The target is a stress-response A/B barrel domain-containing protein from Bacteroidota, possibly a single domain of it.

Target sequence: MDTQTRREFISETGKATVMGGIGAFSSATWENQLAHKFIHHVYFWLKQPDSAADKQKLIAGLKKLASAKTIRMSHIGVPAATNRDVIDRSYAVSWLLVFDNAADQESYQNDPIHHQFIDDCSPLWQKVVVYDSVEPA

Starting nanobody, numbered sequentially along the chain: EVQLVESGGGLVQTGDSLRLSCAASGSTSGINSMAWFRQAPGKQRELVARVLADGSTNYADFAKVRFTISRDTAKQTVYLQMSSLRPEDTAVYYCAVYKGYNLYWGQGTQVTVSS

Backbone model:
Amino acid sequence: MDTQTRREFISETGKATVMGGIGAFSSATWENQLAHKFIHHVYFWLKQPDSAADKQKLIAGLKKLASAKTIRMSHIGVPAATNRDVIDRSYAVSWLLVFDNAADQESYQNDPIHHQFIDDCSPLWQKVVVYDSVEPA
Amino acid sequence: EVQLVESGGGLVQTGDSLRLSCAASGSTSGINSMAWFRQAPGKQRELVARVLADGSTNYADFAKVRFTISRDTAKQTVYLQMSSLRPEDTAVYYCAVYKGYNLYWGQGTQVTVSS
Repeated sequence: MDTQTRREFISETGKATVMGGIGAFSSATWENQLAHKFIHHVYFWLKQPDSAADKQKLIAGLKKLASAKTIRMSHIGVPAATNRDVIDRSYAVSWLLVFDNAADQESYQNDPIHHQFIDDCSPLWQKVVVYDSVEPA
Repeated sequence: EVQLVESGGGLVQTGDSLRLSCAASGSTSGINSMAWFRQAPGKQRELVARVLADGSTNYADFAKVRFTISRDTAKQTVYLQMSSLRPEDTAVYYCAVYKGYNLYWGQGTQVTVSS
């Protein structure tokens, strides 16, 4: 089975690379960097949603948290300027993490950098939602 | 809704020992780490010690020699043994637990060390 046809054309950064037309060519391929990964996606709602200072403090804290040992890929986001009925734009900041497996995600929660982040930043939010996902069996 | 109940605070003299305890109840599944913080009058709340799920510990520099944190996982209880107490240890001591991205606090117990 051709691995390219089974893969999403999505990289960790949201880029897909297709190298069509290569001479003496292998097929244009790219590896799905998310294959067999554990995805940890977090959304934060601030106690003070209109506070630019609080939002910047959260983002700065997340930038430091990105140094945790077992993180393979990370993304700090804000709601995109998109508008359809299914889009929830109510959060202030999103935090997407990719780990090799569930044990590495648990190690992240025990990392001293993670504890420091919670100590510094947990007063800023009123609500956190987490979506943990793995590939289907 | 995790509930934390501290006990063991009080008025003591310089050189005395105290053992603080904190029992967690309610929604205790998912508690990762437990900790003690303190807040002296006019100062910001500061970490004293933390015990992680794997049993490892972290101490603030001022606590490393004189204080010992321990945890009874079966009782979901964290302890702080404080020795050789000094007037500068006077503070409200707060129990805390880490659960996911949230830090939950007890109401605090007063420790007052007189000369």

All structures and binding effects described here are predicted by computation rather than measured in a laboratory.

The first variant is N32→Y/A53→S/L103→A, and predicted affinity increases. In CDR1, N32 hydrogen bonds to the target's N110, whereas the larger Y32 lies against target Q109 and H114 and hydrogen bonds to H114. Position 53 in CDR2 makes no steady contact either way, and position 103 in CDR3 only grazes the target. Binder F37 and L52 lose their contacts with target D119 and H115, respectively. The tyrosine is the likeliest source of the gain, though it is not tested alone. This variant becomes the working design.

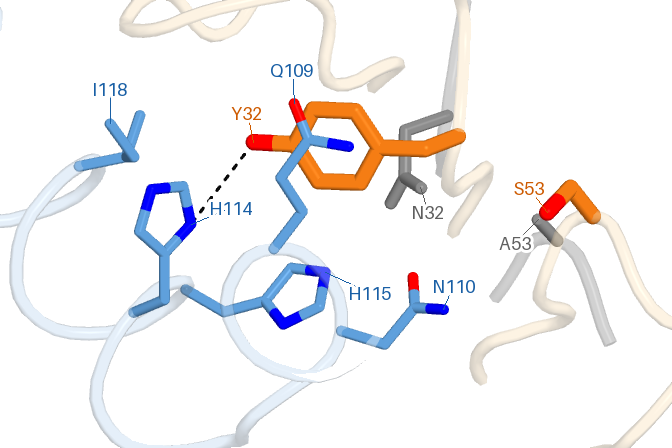
N32→Y/A53→S near target Q109, N110 and H114, with old side chains in gray, new ones in orange and target residues in blue. Each close-up shows one of several predicted models, with close polar atoms joined by dashes; the text follows the consensus of the predictions, so the two can differ.

Y32→H/L52→G/N102→V is expected to be a weaker binder. H32 reaches the backbone of target Q109 but loses H114, and glycine in CDR2 gives up most of the leucine's contact with target N110. In CDR3, valine has no polar group to keep N102's hydrogen bond to target W125. Binder S53 gains hydrogen bonds to target E106 and N110, apparently too little compensation, and the working design stays.

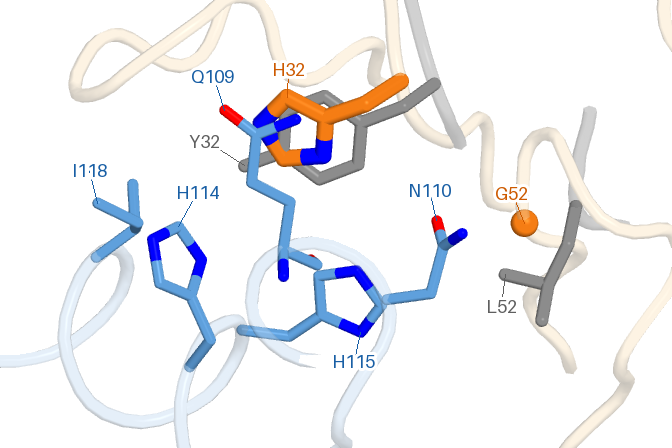
Y32→H/L52→G beside target Q109, N110 and H114.

With Y98→N/G100→V, both in CDR3, predicted affinity decreases sharply. Y98 rests against target H115, I118 and D119 and hydrogen bonds to D119, a span that asparagine is probably too short to cover. Valine adds bulk where G100 skims target H114 and I118. The variant cannot be placed reliably on the target, so these explanations rest on the old contacts.

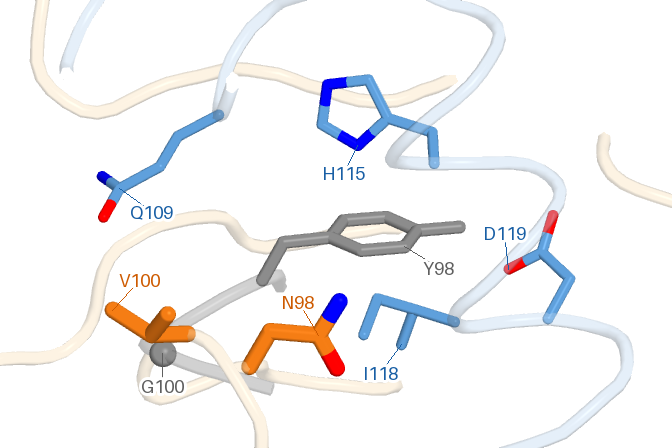
Y98→N/G100→V with target H115, I118 and D119.

The CDR3 pair Y101→G/N102→L is computed to be highly unfavorable. Y101 sits in a largely hydrophobic pocket lined by target V42, F44, F117, I118, W125, V128 and V130, and hydrogen bonds to target H40 and Y108. Glycine would leave that pocket empty, and leucine cannot reproduce N102's bond to W125. No dependable binding mode emerges.

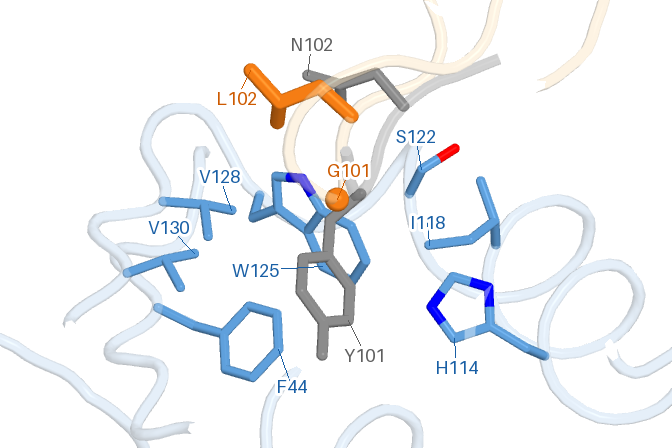
Y101→G/N102→L near target F44, W125, V128 and V130.

Y32→N/L52→F is expected to be a much weaker binder. N32 still touches target Q109 but loses the packing and hydrogen bond with H114. F52 keeps the contact with target N110 and adds H115, while binder N102 loses its bond to W125. Since F52 adds contact, the missing tyrosine is the more plausible cause. The working design is unchanged.

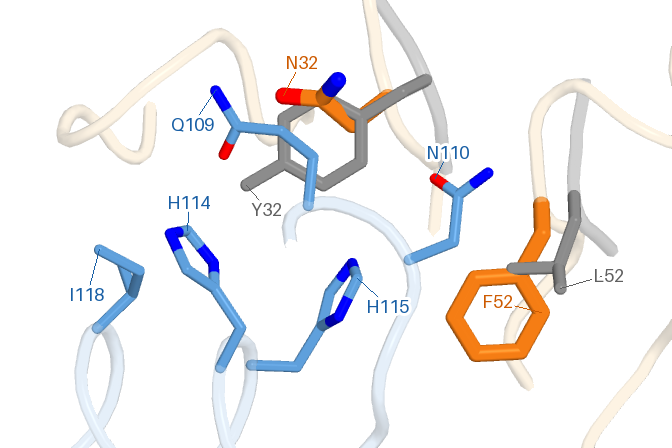
Y32→N/L52→F alongside target Q109, N110, H114 and H115.

For R50→P/Y98→R/G100→F, predicted affinity falls steeply, and the complex is too uncertain to read new contacts from. R50, in CDR2, lies against target H115, and proline would remove that contact and may distort the binder's backbone. Arginine at 98 might pair with target D119 but lacks the tyrosine's ring, while phenylalanine at 100 could crowd the target's helix.

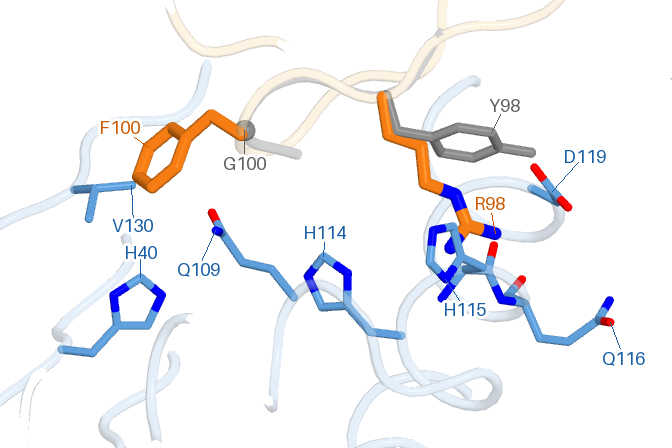
Y98→R/G100→F overlaid on the working design's pose, near target H114, H115 and D119.

Y32→N/Y101→K is computed to be strongly unfavorable, and its position on the target is unresolved. It removes both the tyrosine that bonds to target H114 and the one that fills the pocket. Burying a charged lysine among valines and phenylalanines is likely to be costly.

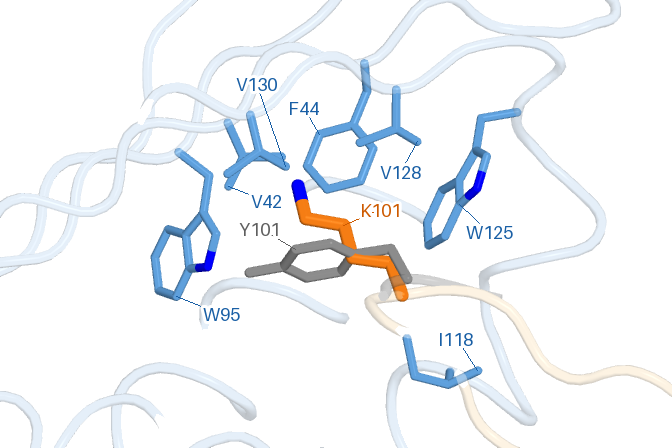
Y101→K superimposed on the working design's pose, among target V42, F44, W125 and V128.

Predicted affinity decreases greatly with Y32→Q/S33→A/L52→R. Q32 retains only the contact with target Q109. Next to it in CDR1, alanine still touches target H115 but lacks the hydroxyl for S33's hydrogen bond to it. R52 contacts H115 instead of N110, and binder N102 again loses its bond to target W125. The lost hydrogen bonds plausibly account for the drop together.

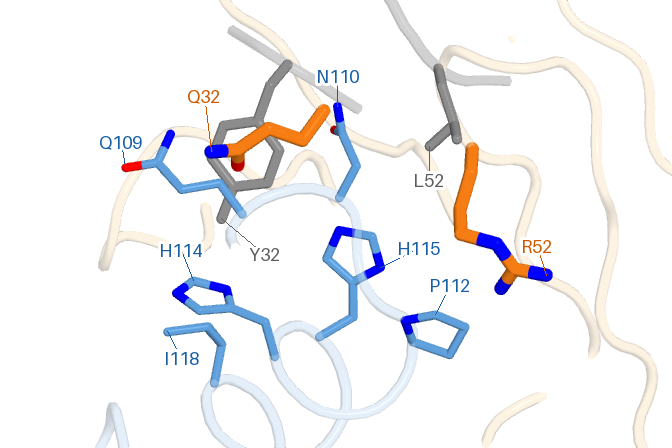
Y32→Q/L52→R next to target Q109, N110, H114 and H115.

S33→D/R50→H/Y101→F is expected to bind far more weakly, with no trustworthy model of the complex. Both S33 and R50 contact target H115, so its surroundings change in shape and charge. Phenylalanine keeps a ring for the pocket but lacks the hydroxyl to bond with target H40 and Y108. The hydroxyl's own worth cannot be separated from the other replacements.

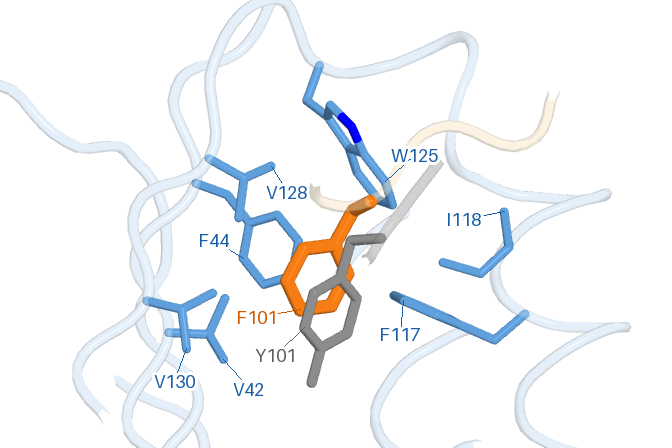
Y101→F amid target V42, F44, F117 and V130.

The combination Y98→F/Y101→D is computed to be very unfavorable and yields no reliable docking. F98 lacks the hydroxyl for a hydrogen bond to target D119. Aspartate at 101 is probably the greater disturbance, offering a short, charged side chain to a hydrophobic pocket.

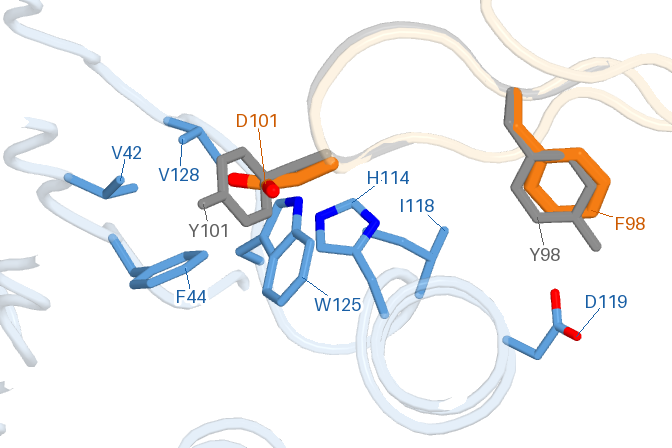
Y98→F/Y101→D placed on the working design's pose, with target V42, F44, I118 and D119.

L52→F/A103→L is expected to be a stronger binder. F52 trades the leucine's contact with target N110 for P112 and H115, whose rings suit an aromatic partner. Leucine, restored at 103, settles against target D119, where alanine only brushed I118 and S122. Binder Y32 now also touches H115, framework residue F37 regains D119, and S53 hydrogen bonds to N110. Either replacement may contribute, and the contrast with Y32→N/L52→F suggests that F52's value depends on having Y32, L103 or both. This becomes the working design.

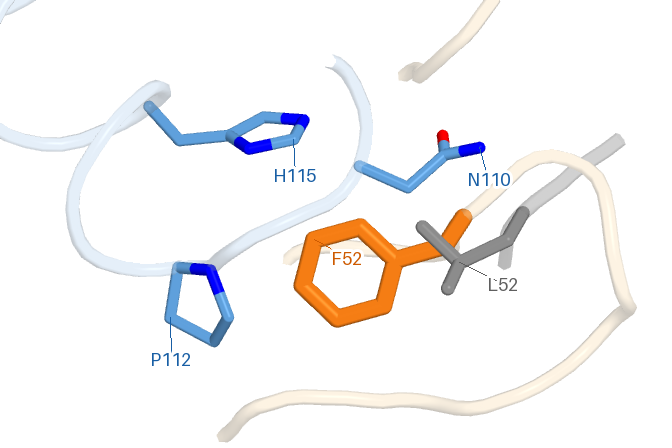
L52→F beside target N110, P112 and H115.

With Y101→R/L103→D, predicted affinity decreases markedly and the binding mode becomes uncertain. Arginine brings a charge to the pocket that Y101 fills. Aspartate at 103 would put a negative charge next to target D119, where repulsion is likely.

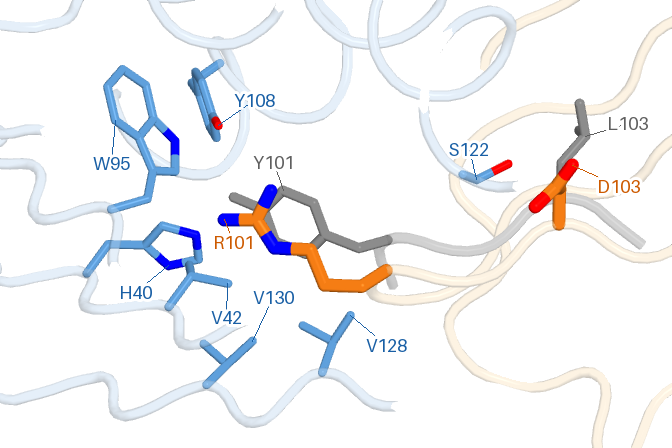
Y101→R/L103→D laid over the working design's pose, near target H40, V42, S122 and V130.

R50→S/Y98→N/Y101→I is computed to be heavily unfavorable, leaving no credible placement. In the current working design, R50 forms a salt bridge with target D119, so the first two replacements remove both that bridge and Y98's hydrogen bond to the same residue. Isoleucine is hydrophobic, but has neither the reach nor the hydroxyl of Y101.

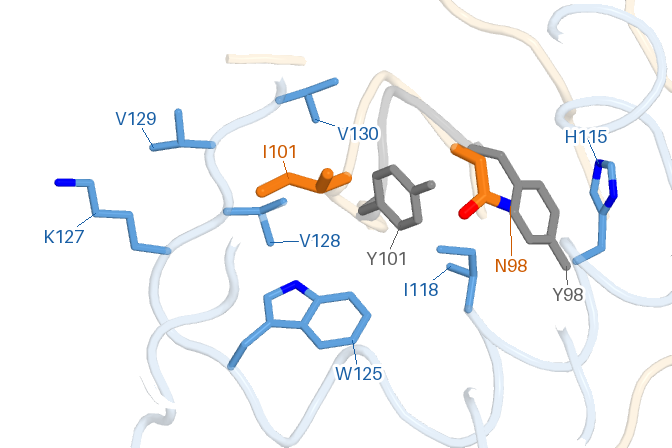
Y98→N/Y101→I set onto the working design's pose, with target H115, I118, W125 and V128.

A far weaker binder is expected from R50→I/F52→L/Y101→H. Isoleucine cannot form the salt bridge to target D119, and leucine removes the ring facing target P112 and H115. Histidine is aromatic but smaller and more polar than tyrosine, and may fill the pocket poorly. The modelled complex is too doubtful to tell these effects apart.

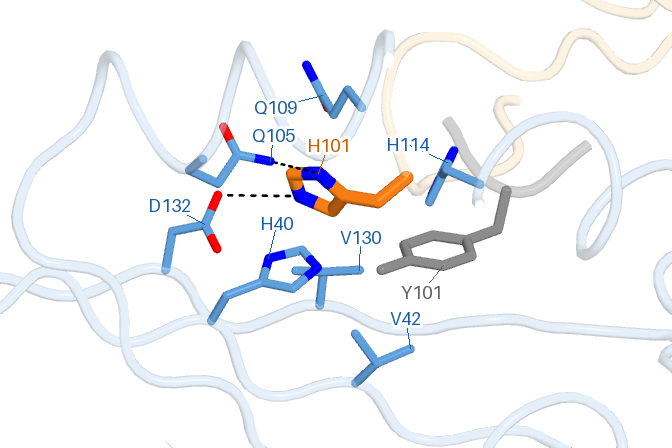
Y101→H near target H40, V42 and V130.

R50→F/G100→E/L103→F brings a large decrease in predicted affinity, with no well-defined pose. F50 might stack with target H115 but offers no charge to D119. Glutamate at 100 adds bulk and charge near target H114 and I118, and F103 may not fit where leucine meets D119.

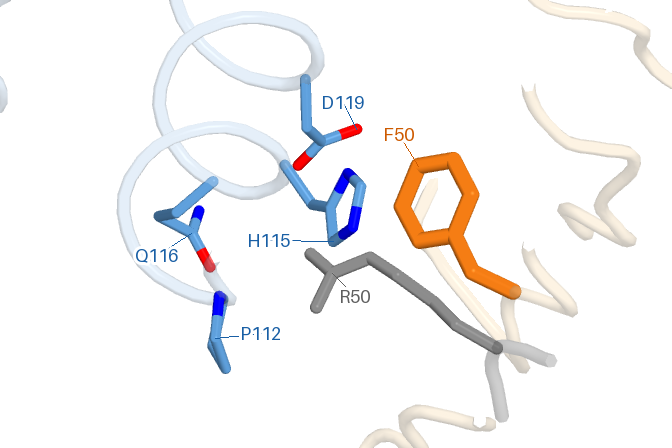
R50→F with target P112, H115, Q116 and D119.

F52→L/Y98→L/L103→D is computed to be deeply unfavorable, and its contacts cannot be established. It removes both rings that F52 and Y98 lay against target H115. Target D119 would also lose its hydrogen bond from Y98 and acquire a like-charged neighbor at 103.

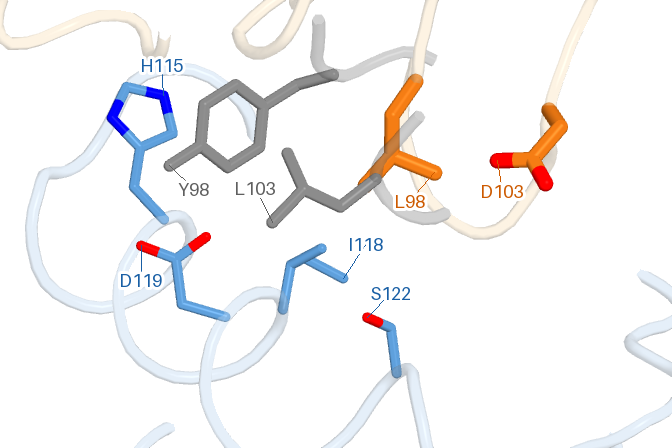
Y98→L/L103→D near target H115, I118, D119 and S122.

Predicted affinity drops substantially for S33→Y/R50→L/F52→T, again without a convincing complex. All the replaced residues contact target H115. Tyrosine may be too large for the serine's place, leucine gives up the salt bridge to target D119, and threonine offers less surface to P112 than phenylalanine does.

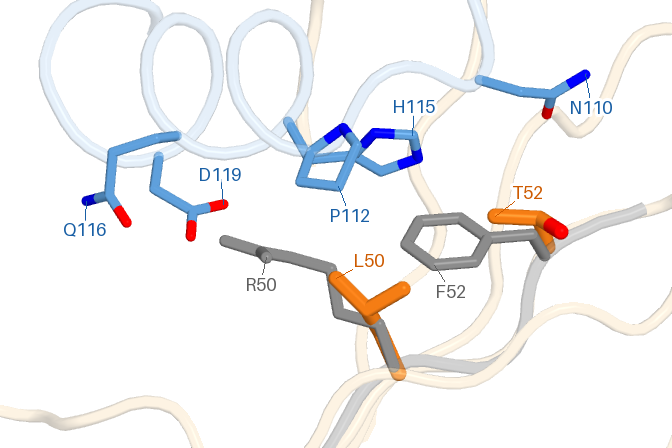
R50→L/F52→T overlaid on the working design's pose, by target P112, H115 and D119.

The best design overall is the working design reached with L52→F/A103→L. It differs from the start by N32→Y/L52→F/A53→S, has higher predicted affinity, and has a confidently modelled interface.

Final sequence: EVQLVESGGGLVQTGDSLRLSCAASGSTSGIYSMAWFRQAPGKQRELVARVFSDGSTNYADFAKVRFTISRDTAKQTVYLQMSSLRPEDTAVYYCAVYKGYNLYWGQGTQVTVSS

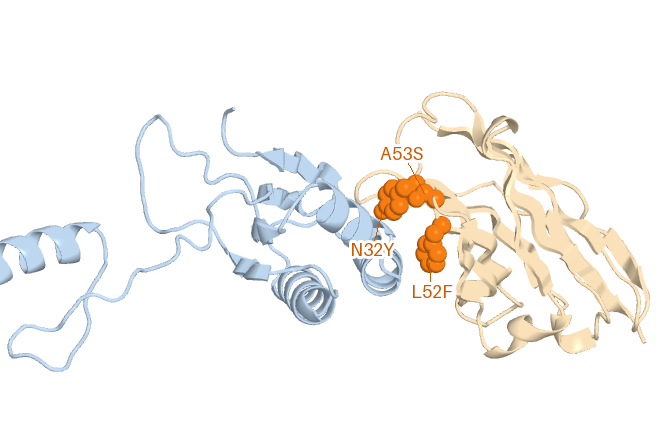
The whole final complex, with the target in pale blue, the binder in pale orange and side chains that differ from the start as orange spheres.

The predictions favor a binder that fills the target's pocket and covers the adjacent helical surface, though no replacement is tested alone and each position's role is inferred. At binder position 101 they favor tyrosine, with its ring among target V42, F44, F117, W125, V128 and V130 and its hydroxyl available to H40 and Y108. Beside it, N102 supplies a hydrogen bond to target W125.

Along the target's Q109 to D119 stretch, the favored binder has aromatic Y32 at H114, aromatic F52 at P112 and H115, and small hydroxyl-bearing S33 and S53 bonding to H115 and N110, respectively. Target D119 is best served by a positive charge from R50 and a hydrogen bond from Y98, flanked by nonpolar F37 and L103.

The predictions argue against small or charged residues at 101, an acid at 103, any side chain at G100, and giving up Y32, R50 or Y98. Every variant that replaces R50, Y98, G100 or Y101 is computed to bind much more weakly.